The target is a sensor histidine kinase from Dactylosporangium, and the sequence used may represent just one of its domains. The binder is a nanobody, numbered here sequentially along its chain.

Target sequence: MSALKTLARRSPAPVTVSPGPKRRLPDCVEVAAYYVVSEALTNAAKYAQASAVDVNVDITVDRATGREVLVVSVRDDGVGGADPALGSGLVGLTDRVEALGGHLRLSSPAGRGTSLFATLPTDVDCQRLHAASQRSDA

Starting nanobody: QVQLVESGGGLVQPGGRLRLSCAASGFTSIILEEQWYRQSPGTERELVAAILTHFGTTDYGDSVKGRFTISRDNAKTTVYLEMNSLKPEDTATYYCSAFTIRPDYWGRGTQVTVSS

Backbone model:
Amino acid sequence: MSALKTLARRSPAPVTVSPGPKRRLPDCVEVAAYYVVSEALTNAAKYAQASAVDVNVDITVDRATGREVLVVSVRDDGVGGADPALGSGLVGLTDRVEALGGHLRLSSPAGRGTSLFATLPTDVDCQRLHAASQRSDA
Amino acid sequence: QVQLVESGGGLVQPGGRLRLSCAASGFTSIILEEQWYRQSPGTERELVAAILTHFGTTDYGDSVKGRFTISRDNAKTTVYLEMNSLKPEDTATYYCSAFTIRPDYWGRGTQVTVSS
């Protein structure tokens, strides 16, 4: 979590970061969360004209499945209207998040700020899942 | 079946208060954010309030800040909108929505009318 606070300090807009998970997660999950936050902060700085950004990261349980997931939310108070099709960084990030069994979702209505959400399973075997992803390019 | 069911709308005098409820059921994926929108005839839907489902962080439209409060009952998957100091300009159909991975879900709406 200290890496996220370092990212927040480098942002030109004020960034609030939640305390974060109280335990370590598999390295690939932590790296993916870092990249999600990094990309969201970059987009807020470049495109949103935002005056504030909120970063929330914590573990929760999906009650429907009983599985633990890491939930990442980055919200700015900028102009909105972001088009995911124009952001090539988001396409690549989505692929990486989904390779871990996670999901990425953008909400950016015009006149409302932009929210980037990610969910990442906390029980990823980074070695095994990496190999399976390379085989199942269908 | 996934459902969002709004309740609590009605007719109220200016300066009055109402509490809207949105009960969520049947969801199989994680709800990321829950929202109240409103729409008057001839206008676009307007965000009224939002709450991050897991974090409790809230956001409000400028016209309702300080008068409306969104909250969530963690045990019941129910979201509330407490509306105080109601004005005729608050007259609209209020919609509950849930932002998930895919798709977004919407309730059918509940009417709020503020009139003397």
């Amino acid at each position: 979590m200290s890496a996220l606070k370092t990212l927040a300090r480098r942002s030109p807009a004020p960034v609030t970061v939640s305390p974060g998970p109280k335990r370590r997660l598999p390295d690939c999950v932590e790296v993916a969360a870092y990249y999600v936050v990094s990309e969201a902060l970059t987009n807020a700085a470049k495109y949103a004209q935002a005056s504030a950004v909120d970063v929330n990261v914590d573990i929760t349980v999906d009650r429907a499945t009983g599985r633990e997931v890491l939930v990442v939310s980055v919200r700015d108070d900028g102009v909105g209207g972001a088009d995911p099709a124009l952001g090539s960084g988001l396409v690549g990030l989505t692929d990486r998040v989904e390779a871990l069994g996670g999901h990425l979702r953008l909400s950016s209505p015009a006149g409302r700020g932009t929210s980037l959400f990610a969910t990442l399973p906390t029980d990823v075997d980074c070695q095994r899942l990496h190999a399976a992803s390379q085989r199942s390019d269908a | 079946q996934v459902q969002l069911v709004e309740s609590g709308g009605g007719l109220v005098q200016p300066g009055g208060r109402l509490r809207l409820s949105c009960a969520a059921s049947g969801f199989t994926s994680i709800i990321l954010e829950e929202q109240w929108y409103r729409q008057s005839p001839g206008t676009e839907r307007e965000l009224v309030a939002a709450i991050l489902t897991h974090f409790g962080t809230t956001d409000y439209g400028d016209s309702v800040k300080g008068r409306f409060t969104i909250s969530r009952d963690n045990a019941k998957t129910t979201v509330y909108l407490e509306m105080n100091s109601l004005k005729p300009e608050d007259t609209a159909t209020y919609y509950c929505s849930a932002f998930t991975i895919r798709p977004d879900y919407w309730g059918r709406g509940t009417q709020v009318t503020v009139s003397s």

The site lies mainly on target strands, spanning Asp54 to Asp62, Val69 to Arg75, His103 to Ser107 and Ser115 to Thr119, with loops contributing Arg63 to Thr65 and Arg112. All structures and outcomes below were computed, and none was confirmed by experiment. Each candidate was made by swapping residues in the best nanobody so far, the incumbent, and was compared with it.

The first candidate carried Glu33Phe in CDR1. The starting design had no reliable placement on the target, so Glu33 had no known partners. Predicted affinity decreased, and the swap was dropped. The model still could not place the nanobody, leaving no contacts to explain the loss.

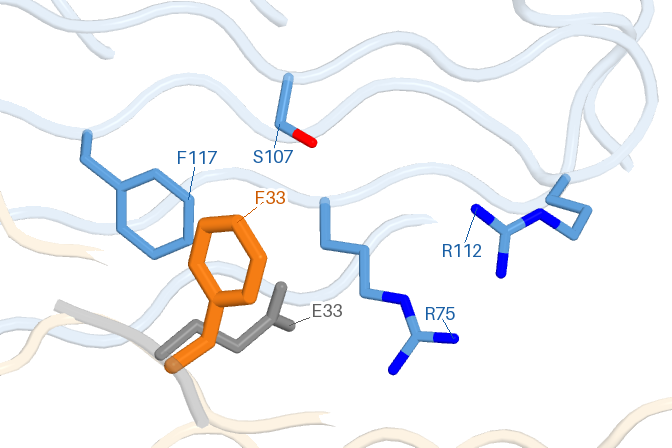
Glu33Phe is shown near target Arg75, Ser107, Arg112 and Phe117, with the old side chain gray, the new one orange and target residues blue. Dashes in these pictures mark polar contacts in a single prediction; some don't hold up in repeat predictions, and the text doesn't count them.

Glu33Ile + Pro103Glu, in CDR1 and CDR3, started from the same unplaced design. Predicted affinity increased, and this became the incumbent. A defined pose emerged, with Ile33 against target Phe117 and Glu103 grazing target Arg105. A branched aliphatic side chain may fit beside that ring better than a charge or a second ring, though either swap could have been responsible.

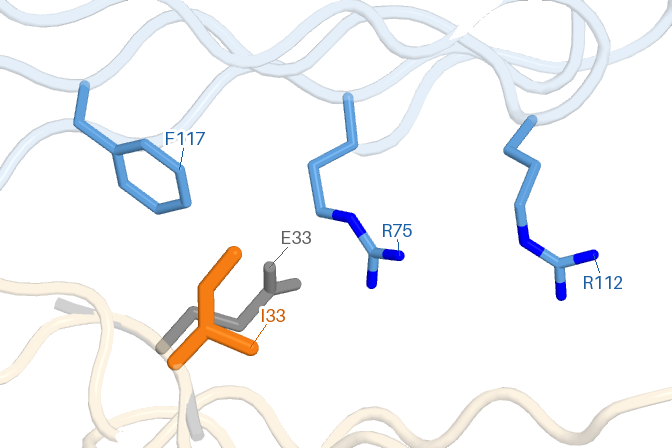
Glu33Ile is shown with target Arg75, Arg112 and Phe117.

Phe27Tyr + Ser29Ile changed two CDR1 residues: Phe27 brushed target Arg63 and Ala64, while Ser29 had no stable partner. Predicted affinity was essentially unchanged, so the incumbent stayed. Tyr27 rested on target Arg63, Ile29 found no partner, and binder Asp59 gained a salt bridge to target Arg75, all without net benefit.

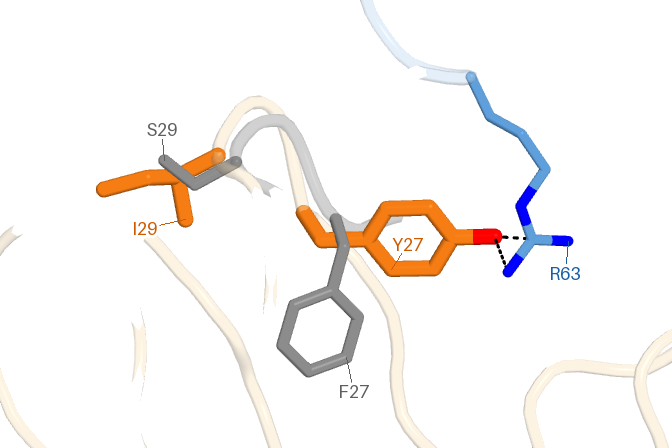
Phe27Tyr + Ser29Ile is shown with target Arg63.

In CDR3, Phe99Val + Arg102Val replaced a ring lying against target Arg105, Ser107 and Phe117 and an arginine just reaching target His103 and Arg105. The result was a decrease in predicted affinity, and the pair was discarded. The pose became uncertain, possibly because valine was too small to fill the ring's place, although Arg102 was lost too.

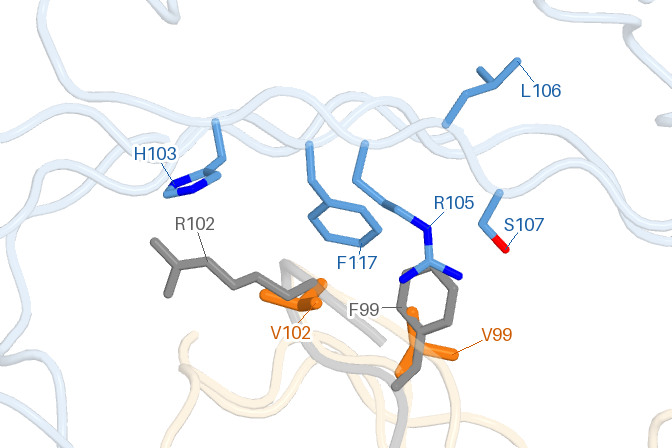
Phe99Val + Arg102Val is shown with target His103, Arg105, Leu106, Ser107 and Phe117.

Leu52Lys + Phe99Tyr altered that ring together with a CDR2 leucine that also leaned on target Phe117. Predicted affinity decreased sharply, and the incumbent held. Again no dependable pose remained. Lysine may have been repelled by nearby target Arg75, or the tyrosine hydroxyl may have found no room.

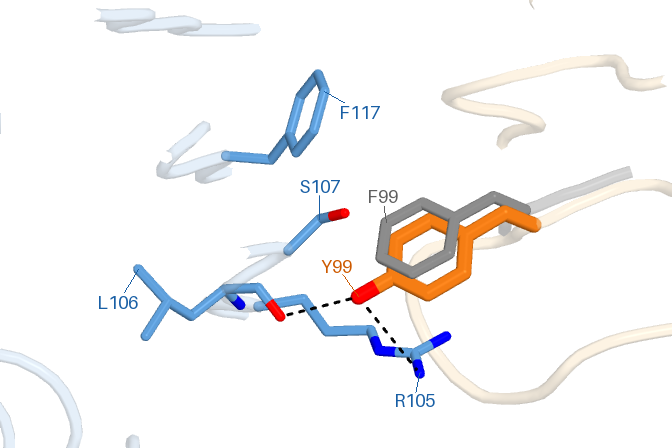
Phe99Tyr is shown with target Arg105, Leu106, Ser107 and Phe117.

His54Arg was a single CDR2 swap of a residue resting on target Thr60. It brought a large increase in predicted affinity and was carried forward. Arg54 kept that packing, added a hydrogen bond to the same threonine and formed a salt bridge with target Asp58. Binder Thr28 also settled against target Arg63, making backbone hydrogen bonds to it and to Ala64. Arginine's reach and positive charge probably allowed a pairing with the aspartate that histidine could not make.

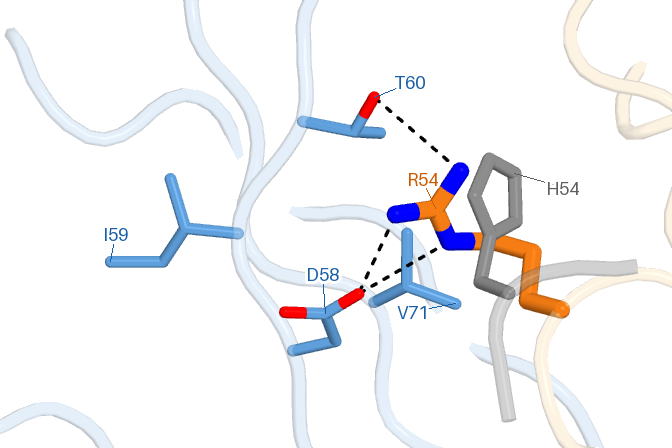
His54Arg is shown with target Asp58, Ile59, Thr60 and Val71.

Leu52Asn + Gly56Asn also lay in CDR2, where Leu52 sat against target Arg75 and Phe117 and Gly56 had no lasting contact. Predicted affinity increased, making this the incumbent. Asn52 hydrogen-bonded to target Ser115, while Asn56 remained unpartnered. Binder Arg54 gained packing on target Ser73 and Phe117, and binder Phe55 on target Asp54, although Thr28 released the target loop. The smaller, polar residue at 52 may have let CDR2 seat more closely, but an effect of Asn56 on loop shape was also possible.

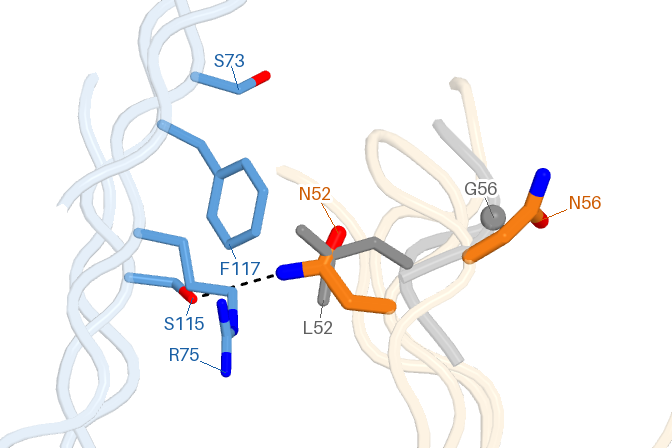
Leu52Asn + Gly56Asn is shown with target Ser73, Arg75, Ser115 and Phe117.

Ile33Gln + Asn52Asp exchanged the isoleucine on target Phe117 and the asparagine bonded to target Ser115. A decrease in predicted affinity followed, and neither swap was kept. Gln33 stayed on the ring and hydrogen-bonded to target Ser107, but Asp52 only skimmed target Arg75, Ser115 and Phe117. Binder Thr28 regained its loop contacts, while CDR3 lost several at Ile101 and Glu103. Placing more polar groups beside the target's aromatic ring may have cost more than the new bonds returned.

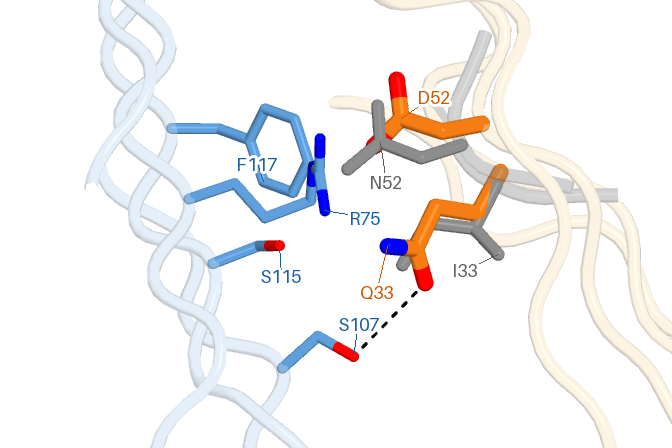
Ile33Gln + Asn52Asp is shown with target Arg75, Ser107, Ser115 and Phe117.

Asn52Thr + Arg102Asp changed the same asparagine and an arginine that now packed against and hydrogen-bonded to target His103. Predicted affinity decreased greatly, leaving the incumbent in place. Thr52 lost the bond to target Ser115, and binder Arg54 and Phe55 gave up some packing, although Arg54 paired with target Asp58. Asp102 still bonded to target His103 and added a backbone bond to Arg105. Looser CDR2 seating and the charge reversal were both plausible causes.

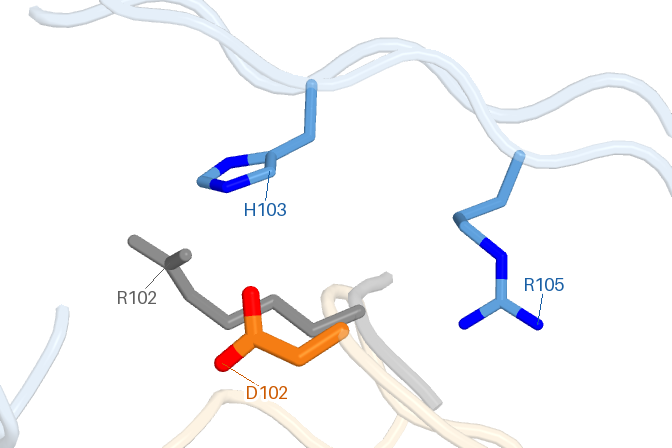
Arg102Asp is shown with target His103 and Arg105.

Phe99His changed only the ring lying on target Arg105, Ser107 and Phe117. Predicted affinity showed a steep decrease, and the swap was rejected. Of those partners, His99 retained only Arg105. With the earlier valine and tyrosine candidates, this suggested a spot suited to both the size and the nonpolar character of phenylalanine.

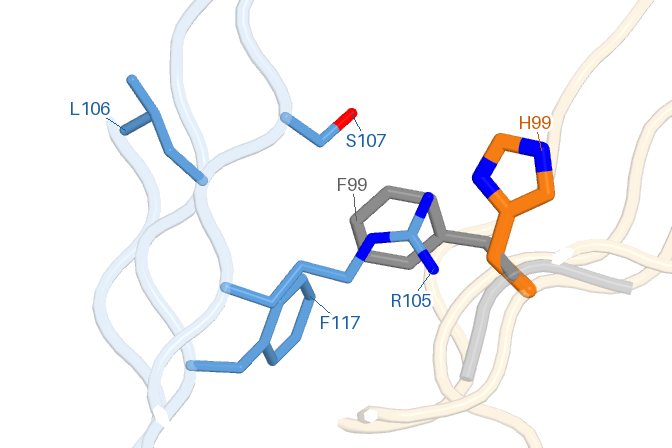
Phe99His is shown with target Arg105, Leu106, Ser107 and Phe117.

Ile33Leu + Phe55Lys replaced the isoleucine on target Phe117 and a CDR2 ring spread over target Asp54 to Asn56 and Ser73 to Arg75. Predicted affinity held about level, and the incumbent remained. Leu33 preserved the ring contact, while Lys55 formed a salt bridge with target Asp54 and lay against Asn56. Binder Asn52 and Arg54 lost contacts as Thr28 and Ile30 gained some, so the changes apparently offset one another.

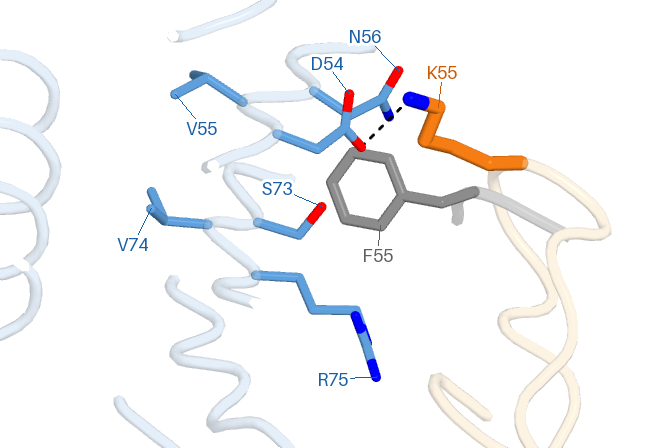
Phe55Lys is shown with target Asp54, Val55, Asn56, Ser73, Val74 and Arg75.

Ser29Asp + Ile31Val involved two CDR1 residues without steady partners. Predicted affinity increased, and both swaps were adopted. Neither made a favorable contact, and Asp29 even sat near the like-charged target Asp62. However, binder Thr28 now packed on target Arg63 and binder Ile30 on target Thr60 and Asp62, while binder Thr57 and Ile101 lost some packing. The benefit was probably indirect, through the shape of CDR1.

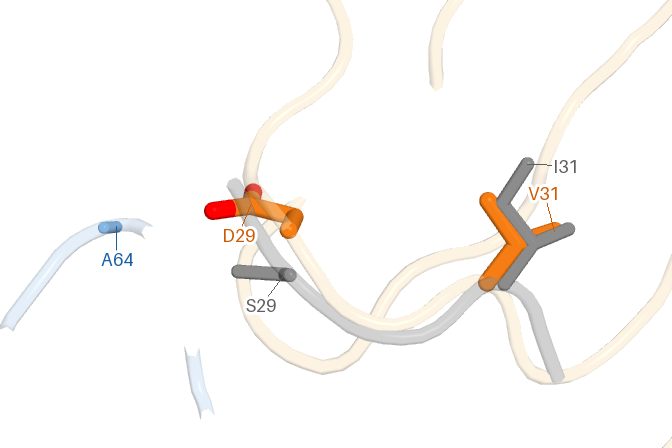
Ser29Asp + Ile31Val is shown with target Ala64.

Arg54Asn + Glu103Pro exchanged the arginine that paired with target Asp58 and lay on Ser73 and Phe117, and restored the original proline where glutamate grazed target Arg105. There was a large decrease in predicted affinity, so the pair was dropped. Asn54 hydrogen-bonded to target Ser73 but reached neither Asp58 nor Phe117, and binder Asn52 lost its bond to target Ser115. Pro103 made the same faint contact as glutamate. Given the earlier gain from His54Arg alone, losing arginine was the likelier cause.

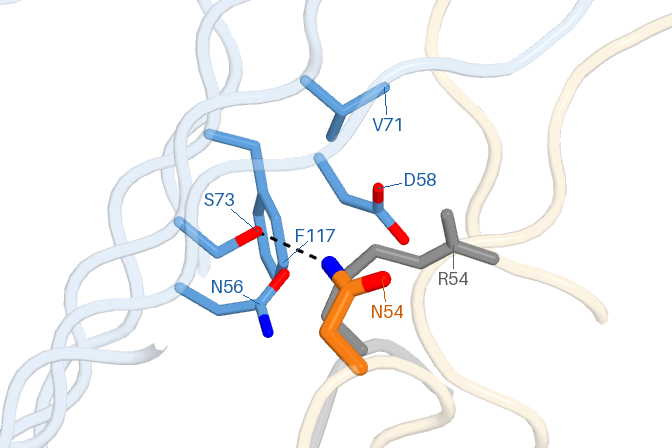
Arg54Asn is shown with target Asn56, Asp58, Val71, Ser73 and Phe117.

Thr28Asp + Arg102Thr altered a threonine held against target Arg63 and Ala64 and an arginine that by now formed a salt bridge with target Asp62 while resting on His103. Predicted affinity decreased, and the incumbent stood. Asp28 reproduced the threonine's contacts, including the backbone bond to target Ala64. Thr102 kept only target His103, and binder Arg54 also let go of target Asp58. The two missing salt bridges offered the simplest explanation.

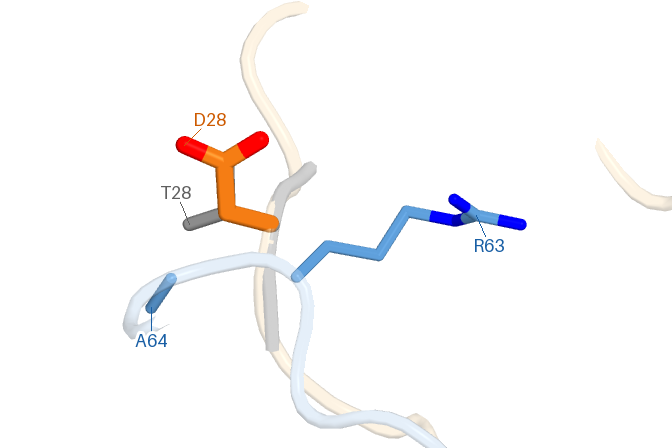
Thr28Asp is shown with target Arg63 and Ala64.

Thr100Ser + Asp104Tyr changed two CDR3 residues that held target Arg105, by a backbone hydrogen bond and a salt bridge respectively. Predicted affinity decreased markedly, and the candidate was set aside. Ser100 preserved the backbone bond, whereas Tyr104 made no stable contact. That pointed to the lost charge pair, though the threonine's methyl group may also have mattered.

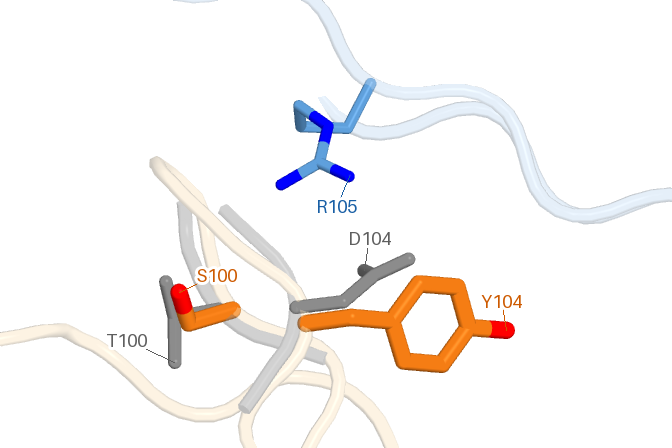
Thr100Ser + Asp104Tyr is shown with target Arg105.

Arg102Trp changed only the arginine spanning target Asp62 and His103. The swap produced a large decrease in predicted affinity and was not retained. Trp102 lay on the histidine without a salt bridge, and binder Leu32 came away from target Arg105. Packing on the histidine apparently could not replace a long, positive side chain, consistent with the valine, aspartate and threonine candidates.

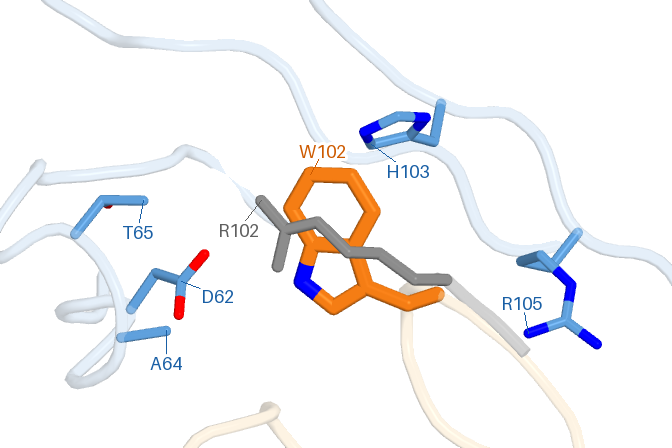
Arg102Trp is shown with target Asp62, Ala64, Thr65, His103 and Arg105.

Asn52Asp + Phe99Gln replaced two neighbors of target Phe117: the asparagine also bonded to target Ser115, and the ring also lay on target Arg105 and Ser107. Predicted affinity decreased steeply, and the incumbent was kept. Both new side chains made only glancing contacts, with Gln99 missing Phe117 altogether. Binder Arg54, Asp59 and Ile101 picked up packing, but this presumably could not compensate for the disruption at the center.

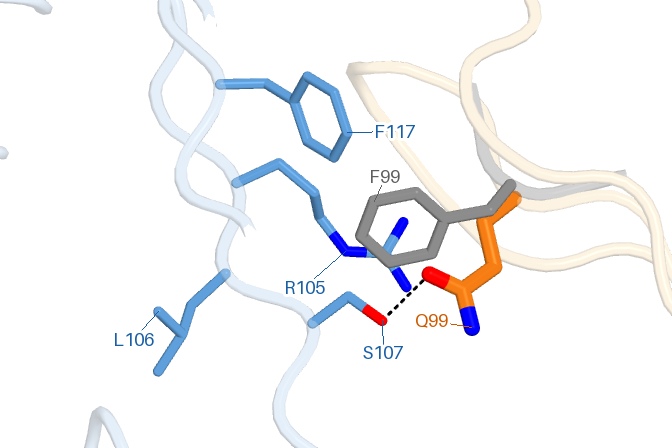
Phe99Gln is shown with target Arg105, Leu106, Ser107 and Phe117.

Phe27Leu + Ile30His changed CDR1, where Phe27 made a backbone hydrogen bond to target Arg63 and Ile30 rested on target Thr60 and Asp62. The decrease in predicted affinity was large, and the swaps were discarded. Leu27 had no steady partner, and His30 kept only Thr60. Either swap could have loosened CDR1's hold on this edge of the site.

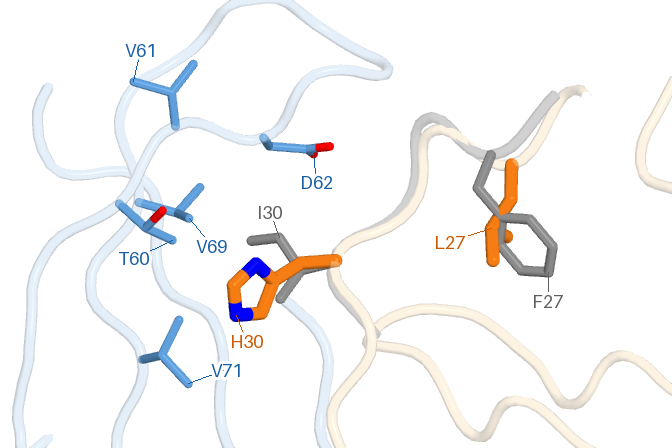
Phe27Leu + Ile30His is shown with target Thr60, Val61, Asp62, Val69 and Val71.

The best design overall carried Ser29Asp + Ile31Val + Glu33Ile + Leu52Asn + His54Arg + Gly56Asn + Pro103Glu. Its predicted affinity was far above that of the start, and its interface was modelled with confidence.

Final nanobody: QVQLVESGGGLVQPGGRLRLSCAASGFTDIVLIEQWYRQSPGTERELVAAINTRFNTTDYGDSVKGRFTISRDNAKTTVYLEMNSLKPEDTATYYCSAFTIREDYWGRGTQVTVSS

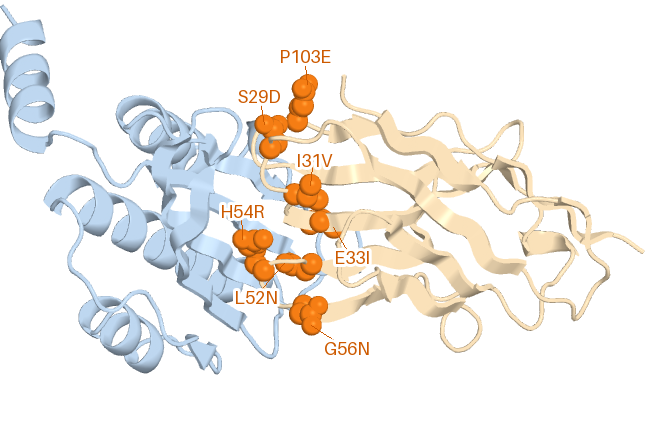
The final complex is shown with the target pale blue, the binder pale orange and the side chains that differ from the start as orange spheres.

For this target, the predictions favored a largely nonpolar cluster around target Phe117, ringed by complementary charges. Single swaps gave the firmest support to three binder residues: Phe99 against target Arg105, Ser107 and Phe117, Arg54 reaching target Asp58, and Arg102 spanning target Asp62 and His103. Paired swaps suggested keeping isoleucine or leucine at binder position 33, a neutral Asn52 for target Ser115, Asp104 for target Arg105, and Phe27 and Ile30 along target Thr60 to Arg63. Binder position 55 appeared to accept phenylalanine or lysine. Binder Leu47, Asp59, Tyr60 and Asp62 surrounded target Arg112 in the final model but were never varied. The predictions argued against phenylalanine at binder position 33, smaller or more polar residues at 99, a charge at 52, and giving up the salt bridges at 54, 102 or 104.